The target is a bacterial cytoplasmic protein, or possibly one domain of it. Its site is largely helical, with neighbouring loops, and mixes hydrophobic and charged side chains.

Target sequence: MPTLTINQRLDALLPKLQDARLLSNRGIGNEIGFYIFDYDAEYEPLVQRYVDRLKLQLTSSPSGFASPSLSEQQDRAGSPIQLILLEIDLYKTILDILSERGVLKKAFELEATKGNAALAKTVAPLVRPDQVIAYIQKKLRGDEQLVIMTGVGASWPLLRSHSILNNLHPVLDKIPLVMFFPGSYDGHELRLFDTFKDDNYYRAFPLIPHQQHHL

The binder is a 123-residue nanobody, starting from: QVQLVESGGALVQPGGSLRLSCAASGFTVNYFSTRWYRQAPGKEREWVAGILAFDDVTSYEDSVKGRFTISRDDARNTVYLQMNSLKPEDTAVYYCAAAFGFSPFTPPKYTYWGQGTQVTVSS

In silico complex, binder last:
Amino acid sequence: MPTLTINQRLDALLPKLQDARLLSNRGIGNEIGFYIFDYDAEYEPLVQRYVDRLKLQLTSSPSGFASPSLSEQQDRAGSPIQLILLEIDLYKTILDILSERGVLKKAFELEATKGNAALAKTVAPLVRPDQVIAYIQKKLRGDEQLVIMTGVGASWPLLRSHSILNNLHPVLDKIPLVMFFPGSYDGHELRLFDTFKDDNYYRAFPLIPHQQHHL
Amino acid sequence: QVQLVESGGALVQPGGSLRLSCAASGFTVNYFSTRWYRQAPGKEREWVAGILAFDDVTSYEDSVKGRFTISRDDARNTVYLQMNSLKPEDTAVYYCAAAFGFSPFTPPKYTYWGQGTQVTVSS
Repeated sequence: MPTLTINQRLDALLPKLQDARLLSNRGIGNEIGFYIFDYDAEYEPLVQRYVDRLKLQLTSSPSGFASPSLSEQQDRAGSPIQLILLEIDLYKTILDILSERGVLKKAFELEATKGNAALAKTVAPLVRPDQVIAYIQKKLRGDEQLVIMTGVGASWPLLRSHSILNNLHPVLDKIPLVMFFPGSYDGHELRLFDTFKDDNYYRAFPLIPHQQHHL
Repeated sequence: QVQLVESGGALVQPGGSLRLSCAASGFTVNYFSTRWYRQAPGKEREWVAGILAFDDVTSYEDSVKGRFTISRDDARNTVYLQMNSLKPEDTAVYYCAAAFGFSPFTPPKYTYWGQGTQVTVSS
């Protein structure tokens, strides 16, 4: 099987995310499908640009593809319906939590002078998985059809992807999720930056076929 | 490819002002935390100022607080360091660096550095 380039994998995202079968897929425990798009972290800037475009394409009515002059509730006639999606950026989530607690500036200064380990130790009580999930729950309207999760690399070492995903499963019982993960996921193990084992996680699907991120 | 290019370094008199620019290509500057460092001859590189990814929160090393201001212009994909009330001890090569989120724990190959720009404050 030929190795796909990062651009080929990114180009496959839009049709994959519009596929109703992907949006209805279920994991082992009959929970809604969580998906991981892994990529070599050196492509983070490229991936972020694609995600920004993807969000626009999924939520907008392209003039040549959909006819927004028809009802936005394009019905059983098969016209495209724009997705209602939510992006959860884990890094921005941390910033919002720290800002609400009045400690964001101090946290940035601490990281800059004493490093990420000192920061992580100091802010750990504020960014426990249950508090992050509670923040995410406040962002949900209830009618979202897809959650896109980003900021995974930027949130290291404050958050662990395995913990976030496990705590989200019972909360997102009807909304599929795609995590953009700078590292590797083979259906079994999450390895951030291809270096840091995040933990074993069996309850997700690789979104686009897993490849080693060689170029 | 990701690239950072510093500019604006010059020779200035004590008390003068100078604005450094860190122009980015290959990525959008608000996706990275950007920091200015400086290295005087015979000294280790030291942190000067920083601005967070996705936010305008800034921080400064004590010796430059009130004199230096870091800012980000998303439209120009550039980070600036405004330096006022310059002193001879500010003489150094100034570098910008960009890294994910709260780095420095991002592996070194994902921290991007410019080549530096010389600032000389003559007494």

Numbering runs sequentially along each chain, without an antibody scheme. Initially, the binder's CDR1 loop lies by target Pro45, Gln48 and Asp52, CDR2 covers target Tyr91, Leu104 and Phe108, and CDR3 reaches target Leu95, Leu119 and Phe193. None of these binders has been made or tested, so all structures and binding effects are predictions. Each mutant is built on and compared with the incumbent, the best design so far.

Q: Should I expect Phe54Asn + Val57Ser to leave binding intact, or change it?

A: Change it, for the worse, by prediction. Binder Phe54 rests on target Tyr91 and Lys92, and binder Val57 on target Leu104, Lys105 and Phe108. Small polar side chains probably cover these surfaces poorly, but the mutant has no reliable pose, and neither replacement is isolated.

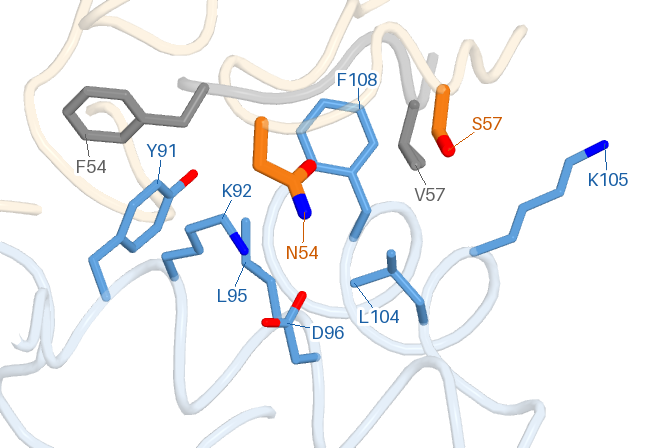
Phe54Asn + Val57Ser near target Tyr91 and Phe108, with old side chains gray, new ones orange and target residues blue. Throughout, dashed lines are the polar contacts of just the one model drawn; the text goes by what most predictions agree on, which may be fewer bonds.

Q: Would Phe102Arg be preferred over the incumbent for engaging the target?

A: No, the incumbent is predicted to bind far better. Binder Phe102 sits among target Tyr91, Ile94, Leu95, Glu111, Leu119 and Leu158. The mutant cannot be placed confidently; burying a charge in this mostly hydrophobic pocket is likely costly, despite the nearby glutamate.

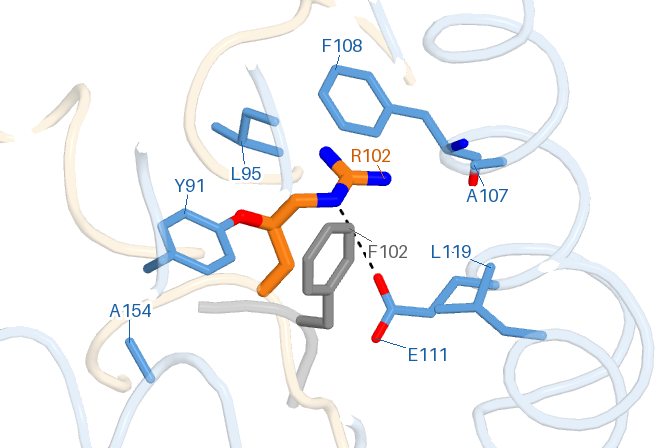
Phe102Arg with target Tyr91, Leu95 and Leu119.

Q: I would appreciate your view: does Leu52Phe + Gly101Ser make the binder stick better?

A: No, it makes predicted binding worse. Binder Leu52 meets target Leu104 and Phe108, while binder Gly101 grazes target Tyr91 and Ala154. Both replacements add bulk, so either might crowd the interface, though no dependable pose confirms this.

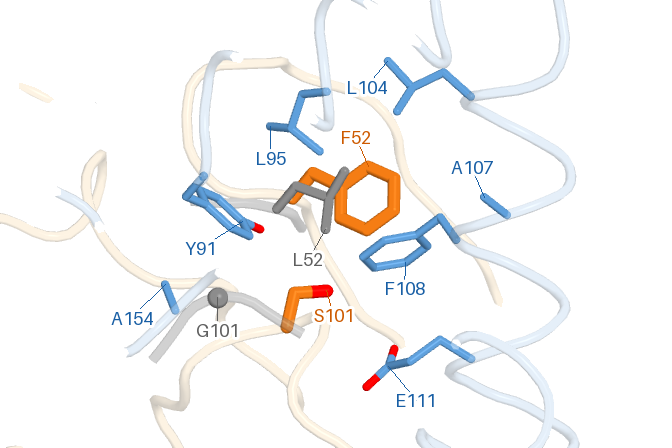
Leu52Phe + Gly101Ser with target Tyr91, Phe108 and Ala154.

Q: Consider Leu52His. Does it raise, lower, or preserve binding?

A: It lowers computed binding. The mutant's placement is uncertain, but a polar ring plausibly suits target Leu104 and Phe108 less well than the leucine it replaces.

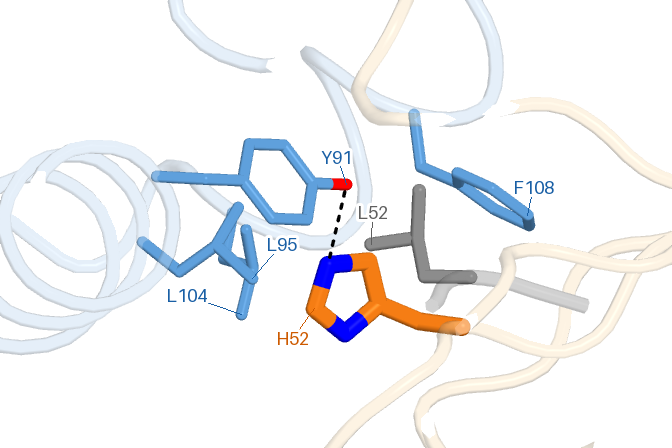
Leu52His beside target Leu104 and Phe108.

Q: Does the binder bind better with Ser59Lys + Phe102Trp?

A: No, it is predicted to bind worse, with no clear pose. Binder Ser59 lies against target Phe108 and Glu109, where lysine might find a charge partner, while tryptophan may be too large for the pocket around binder Phe102. Their effects cannot be separated.

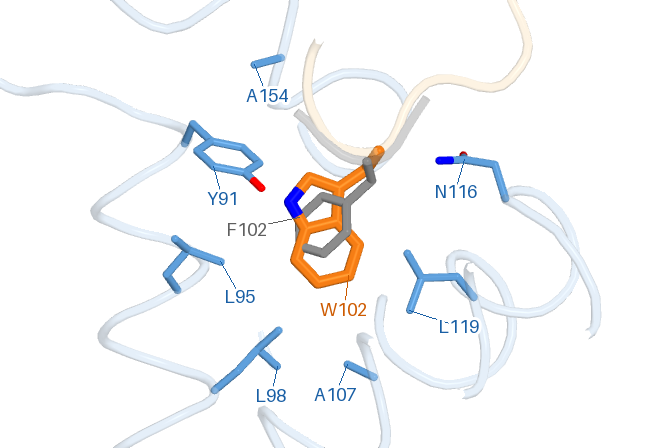
Phe102Trp with target Tyr91, Leu95 and Leu119.

Q: Is Gly101Glu worth pursuing for binding?

A: No, it is expected to bind worse. The CDR3 glycine only brushes target Tyr91 and Ala154. Glutamate may lack room there or restrict the loop's shape, but its contacts cannot be modelled with confidence.

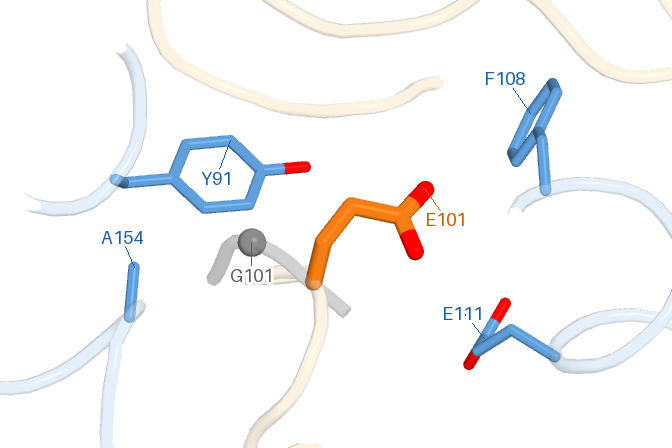
Gly101Glu near target Tyr91 and Ala154.

Q: Should I expect Phe54Leu to leave binding intact, or change it?

A: Change it, for the better, by prediction, and this mutant becomes the incumbent. Phenylalanine touches target Tyr91 and Lys92, whereas leucine keeps only Tyr91. The contacts do not explain the gain; perhaps a smaller hydrophobic side chain lets CDR2 settle more comfortably.

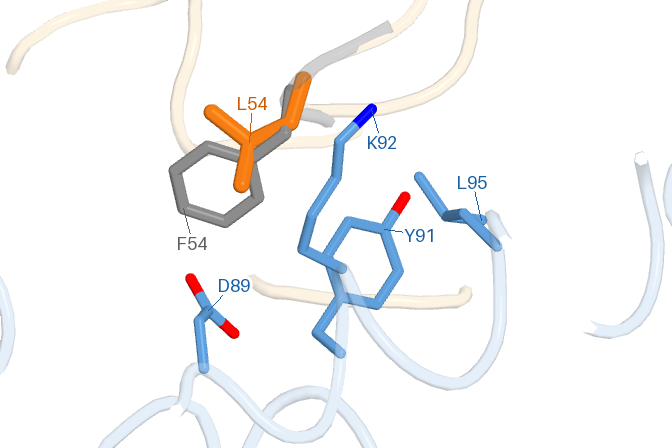
Phe54Leu beside target Tyr91 and Lys92.

Q: Would Phe105Lys be preferred over the incumbent?

A: No, the incumbent is predicted to bind far better. Binder Phe105, in CDR3, makes only glancing contact with target Glu111 here, and the mutant has no trustworthy pose. So little contact leaves the large loss unexplained.

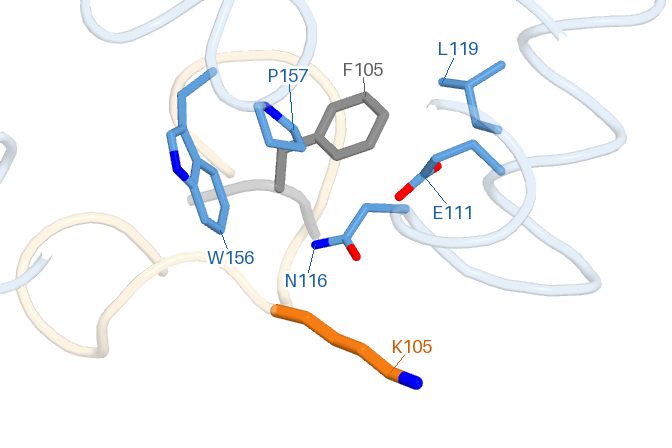
Phe105Lys laid onto the earlier design's pose, near target Glu111 and Leu119.

Q: In your view, does Ser59Tyr make the binder stick better?

A: No, predicted binding stays roughly where it was, and the incumbent stands. Tyrosine meets target Phe108 and Glu109, as serine does. Elsewhere, binder Lys65 gains a salt bridge to target Glu109 and binder Phe102 reaches target Phe108, but binder Leu54 leaves target Tyr91. These shifts may cancel.

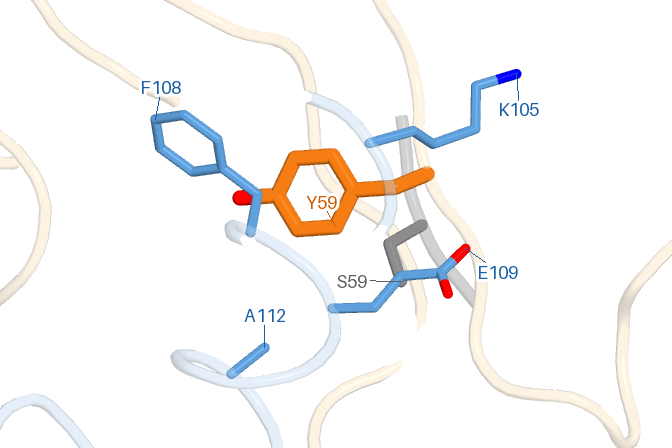
Ser59Tyr beside target Phe108 and Glu109.

Q: Consider Tyr31Arg. Does it raise, lower, or preserve binding?

A: It raises predicted binding and joins Phe54Leu in the incumbent. The CDR1 tyrosine leans on target Gln48, whereas arginine forms a salt bridge with target Asp52. Pairing a long, positive side chain with that carboxylate probably accounts for the gain.

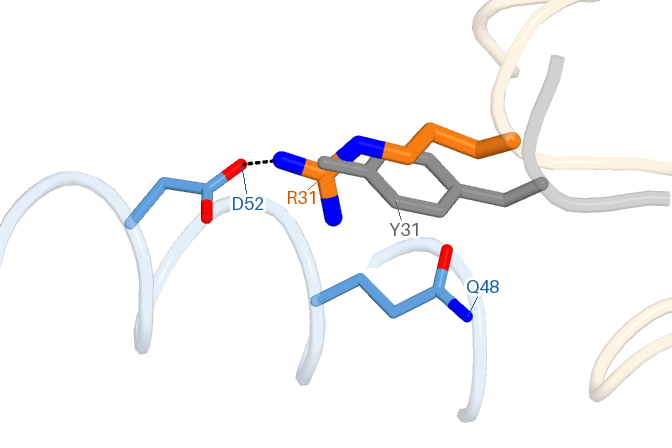
Tyr31Arg with target Gln48 and Asp52.

Q: Does the binder bind better with Ile51Phe?

A: No, modelled binding is worse. Either side chain at this CDR2 position hardly reaches target Phe108. Binder Thr58 loses a backbone hydrogen bond to target Lys105, although binder Ser59 and Ser103 gain hydrogen bonds. The cost may be indirect, with the larger ring disturbing the loop.

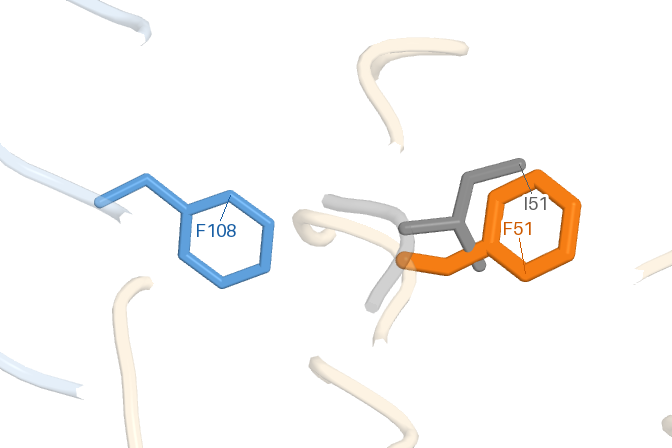
Ile51Phe near target Phe108.

Q: Is Gly50Trp + Phe102Ser worth pursuing for binding?

A: No, it is predicted to bind far worse, and its placement is unresolved. Serine removes the binder ring that lies against target Tyr91, while tryptophan adds great bulk where glycine skims target Phe108. An emptied pocket, a clash or both could be responsible.

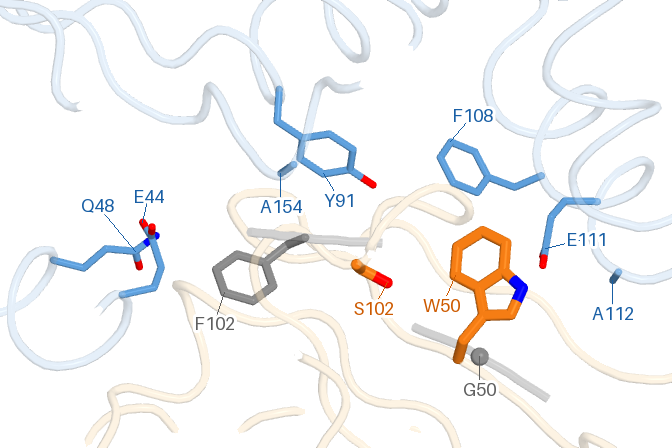
Gly50Trp + Phe102Ser with target Tyr91, Phe108 and Glu111.

Q: Should I expect Ala53Phe + Ser59Phe to leave binding intact, or change it?

A: Change it, much for the worse, by prediction. Binder Ala53 touches target Tyr91 and makes a backbone hydrogen bond to it; phenylalanine adds contact with target Lys92 but loses that bond. Binder Phe59 keeps target Phe108 and loses Glu109. The rings may displace CDR2, though neither can be blamed alone.

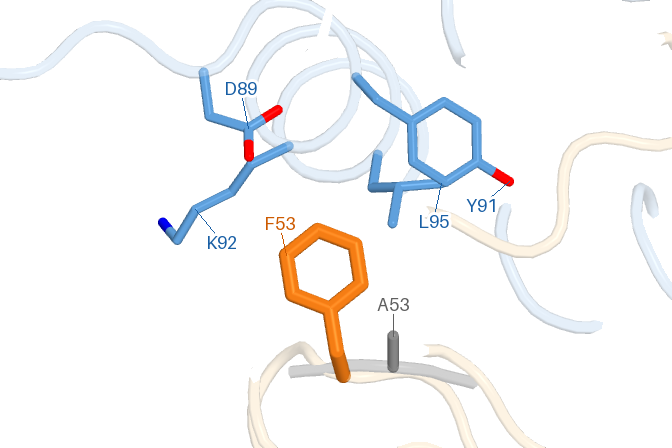
Ala53Phe beside target Tyr91 and Lys92.

Q: Would Phe100Arg be preferred over the incumbent?

A: No, the incumbent is expected to bind better. Binder Phe100 rests on target Ala41 and Glu44. Arginine forms salt bridges with target Glu44 and Asp89 and a hydrogen bond to Gln48, but target Tyr91 loses its hydrogen bond with binder Ala53 and its packing with binder Leu54. The new pairings may not repay those losses and the cost of stripping water from charges.

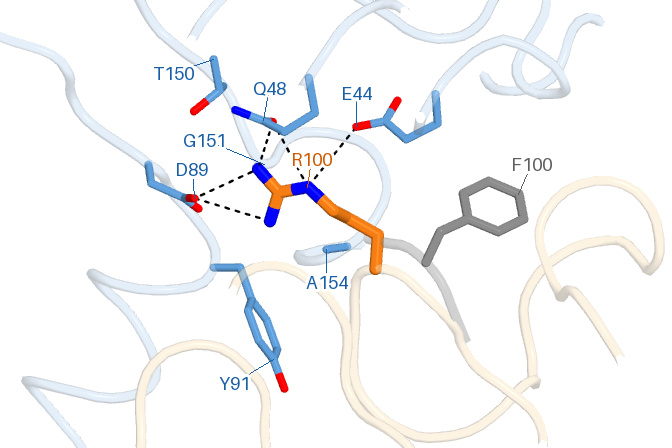
Phe100Arg with target Glu44, Gln48 and Asp89.

Q: I would welcome your view: does Ser33Thr + Phe105Arg make the binder stick better?

A: Yes, it improves predicted binding, and both replacements enter the incumbent. Binder Ser33 scarcely meets target Tyr91, whereas threonine packs against target Phe108. Binder Phe105, by now modelled against target Leu119, Pro157 and Leu158, gives way to an arginine that touches target Gly115 and holds Glu111 by a salt bridge and a backbone hydrogen bond. Either replacement could supply the gain, and the earlier lysine result suggests that positive charge alone is insufficient.

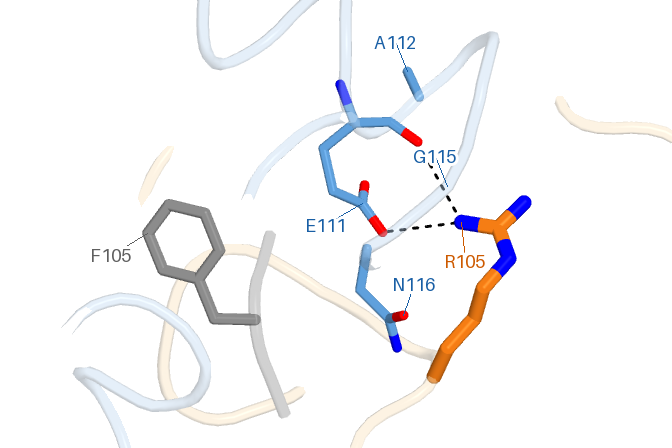
Phe105Arg near target Glu111 and Gly115, with the old binder laid onto the new pose.

Q: Consider Ser59Phe + Ser103Arg. Does it raise, lower, or preserve binding?

A: It lowers computed binding sharply. Binder Ser103 hydrogen-bonds to target Glu111; arginine instead reaches target Asn116, Trp156, Phe193 and the Gly153 backbone. Binder Phe59 adds target Glu109 to its Phe108 contact, while binder Ala53 loses its hydrogen bond to target Tyr91. Bulk at either position may shift the interface.

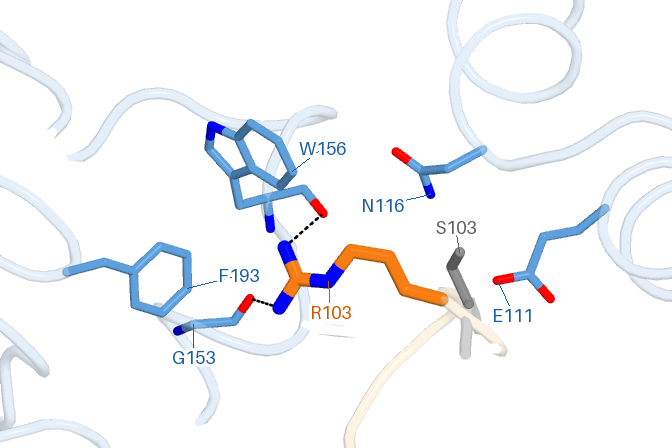
Ser103Arg with target Glu111, Trp156 and Phe193.

Q: Does the binder bind better with Asp55Ser + Pro104Leu?

A: Yes, it is predicted to bind better and becomes the incumbent. Binder position 55 stays at the fringe of target Leu95. Binder Pro104 just grazes target Glu111, whereas leucine lies against target Phe108 and Ala112 and makes a backbone hydrogen bond to Glu111. Replacing proline frees the backbone, which may help, though the two replacements are not assessed separately.

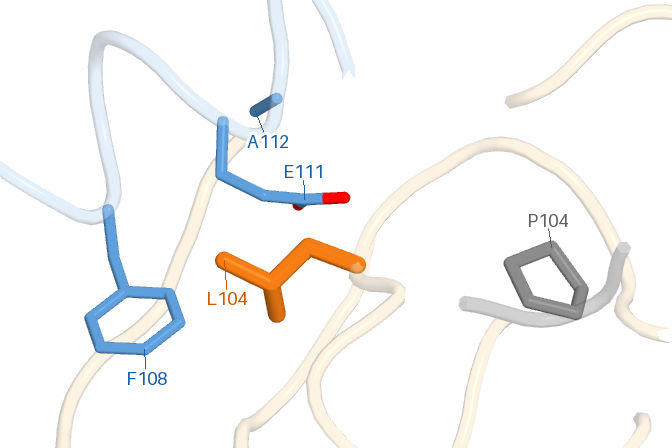
Pro104Leu near target Phe108, Glu111 and Ala112, with the old binder laid onto the new pose.

Q: Is Leu54Phe worth pursuing for binding?

A: No, it is predicted to bind far worse. The restored ring adds target Asp89 and Leu95 to leucine's contacts with Tyr91 and Lys92, but binder Phe102 and Leu104 both lose target Phe108. Extra local contact apparently comes at the expense of CDR3's fit, consistent with the earlier preference for leucine.

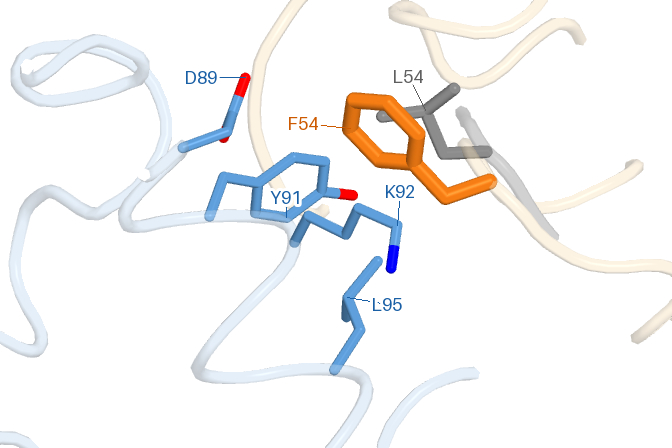
Leu54Phe with target Asp89, Tyr91, Lys92 and Leu95.

The best design overall carries Tyr31Arg + Ser33Thr + Phe54Leu + Asp55Ser + Pro104Leu + Phe105Arg. It has a confidently modelled interface and is predicted to bind far better than the start.

Its sequence is: QVQLVESGGALVQPGGSLRLSCAASGFTVNRFTTRWYRQAPGKEREWVAGILALSDVTSYEDSVKGRFTISRDDARNTVYLQMNSLKPEDTAVYYCAAAFGFSLRTPPKYTYWGQGTQVTVSS

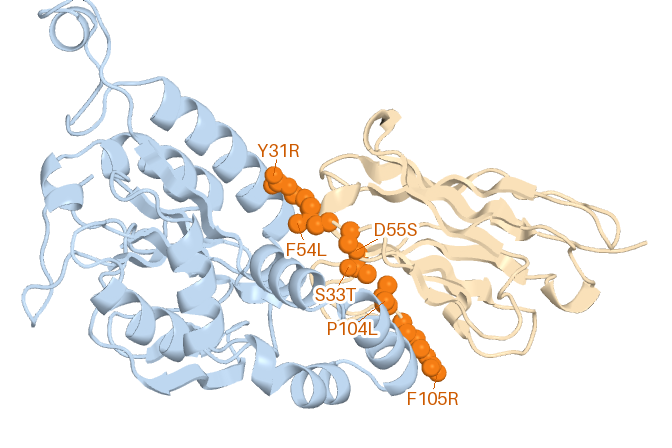
The whole final complex, with the target pale blue, the binder pale orange and side chains that differ from the start as orange spheres.

Against this target, the predictions favor a closely fitted hydrophobic centre. Binder Phe102 fills the pocket lined by target Tyr91, Ile94, Leu95, Leu119 and Leu158, and every mutant replacing it fares worse. Binder Phe100, preferred over arginine, joins Tyr110 against target Phe193. In CDR2, the favored side chains are modest and aliphatic: Leu52 on target Phe108, Val57 on target Leu104, and Ala53 and Leu54 on target Tyr91, with the alanine's backbone hydrogen bond intact.

Around that centre, the predictions favor binder Arg31 opposite target Asp52. They also favor binder Leu104 and Arg105 along the target helix bearing Phe108, Glu111 and Ala112, though each arrives with a partner replacement.

They disfavor charge at binder positions 100 to 102, histidine at 52, lysine at 105, and phenylalanine at 51 or 54. Added bulk or new salt bridges deserve caution whenever they loosen the binder's modelled contacts with target Tyr91 or Phe108.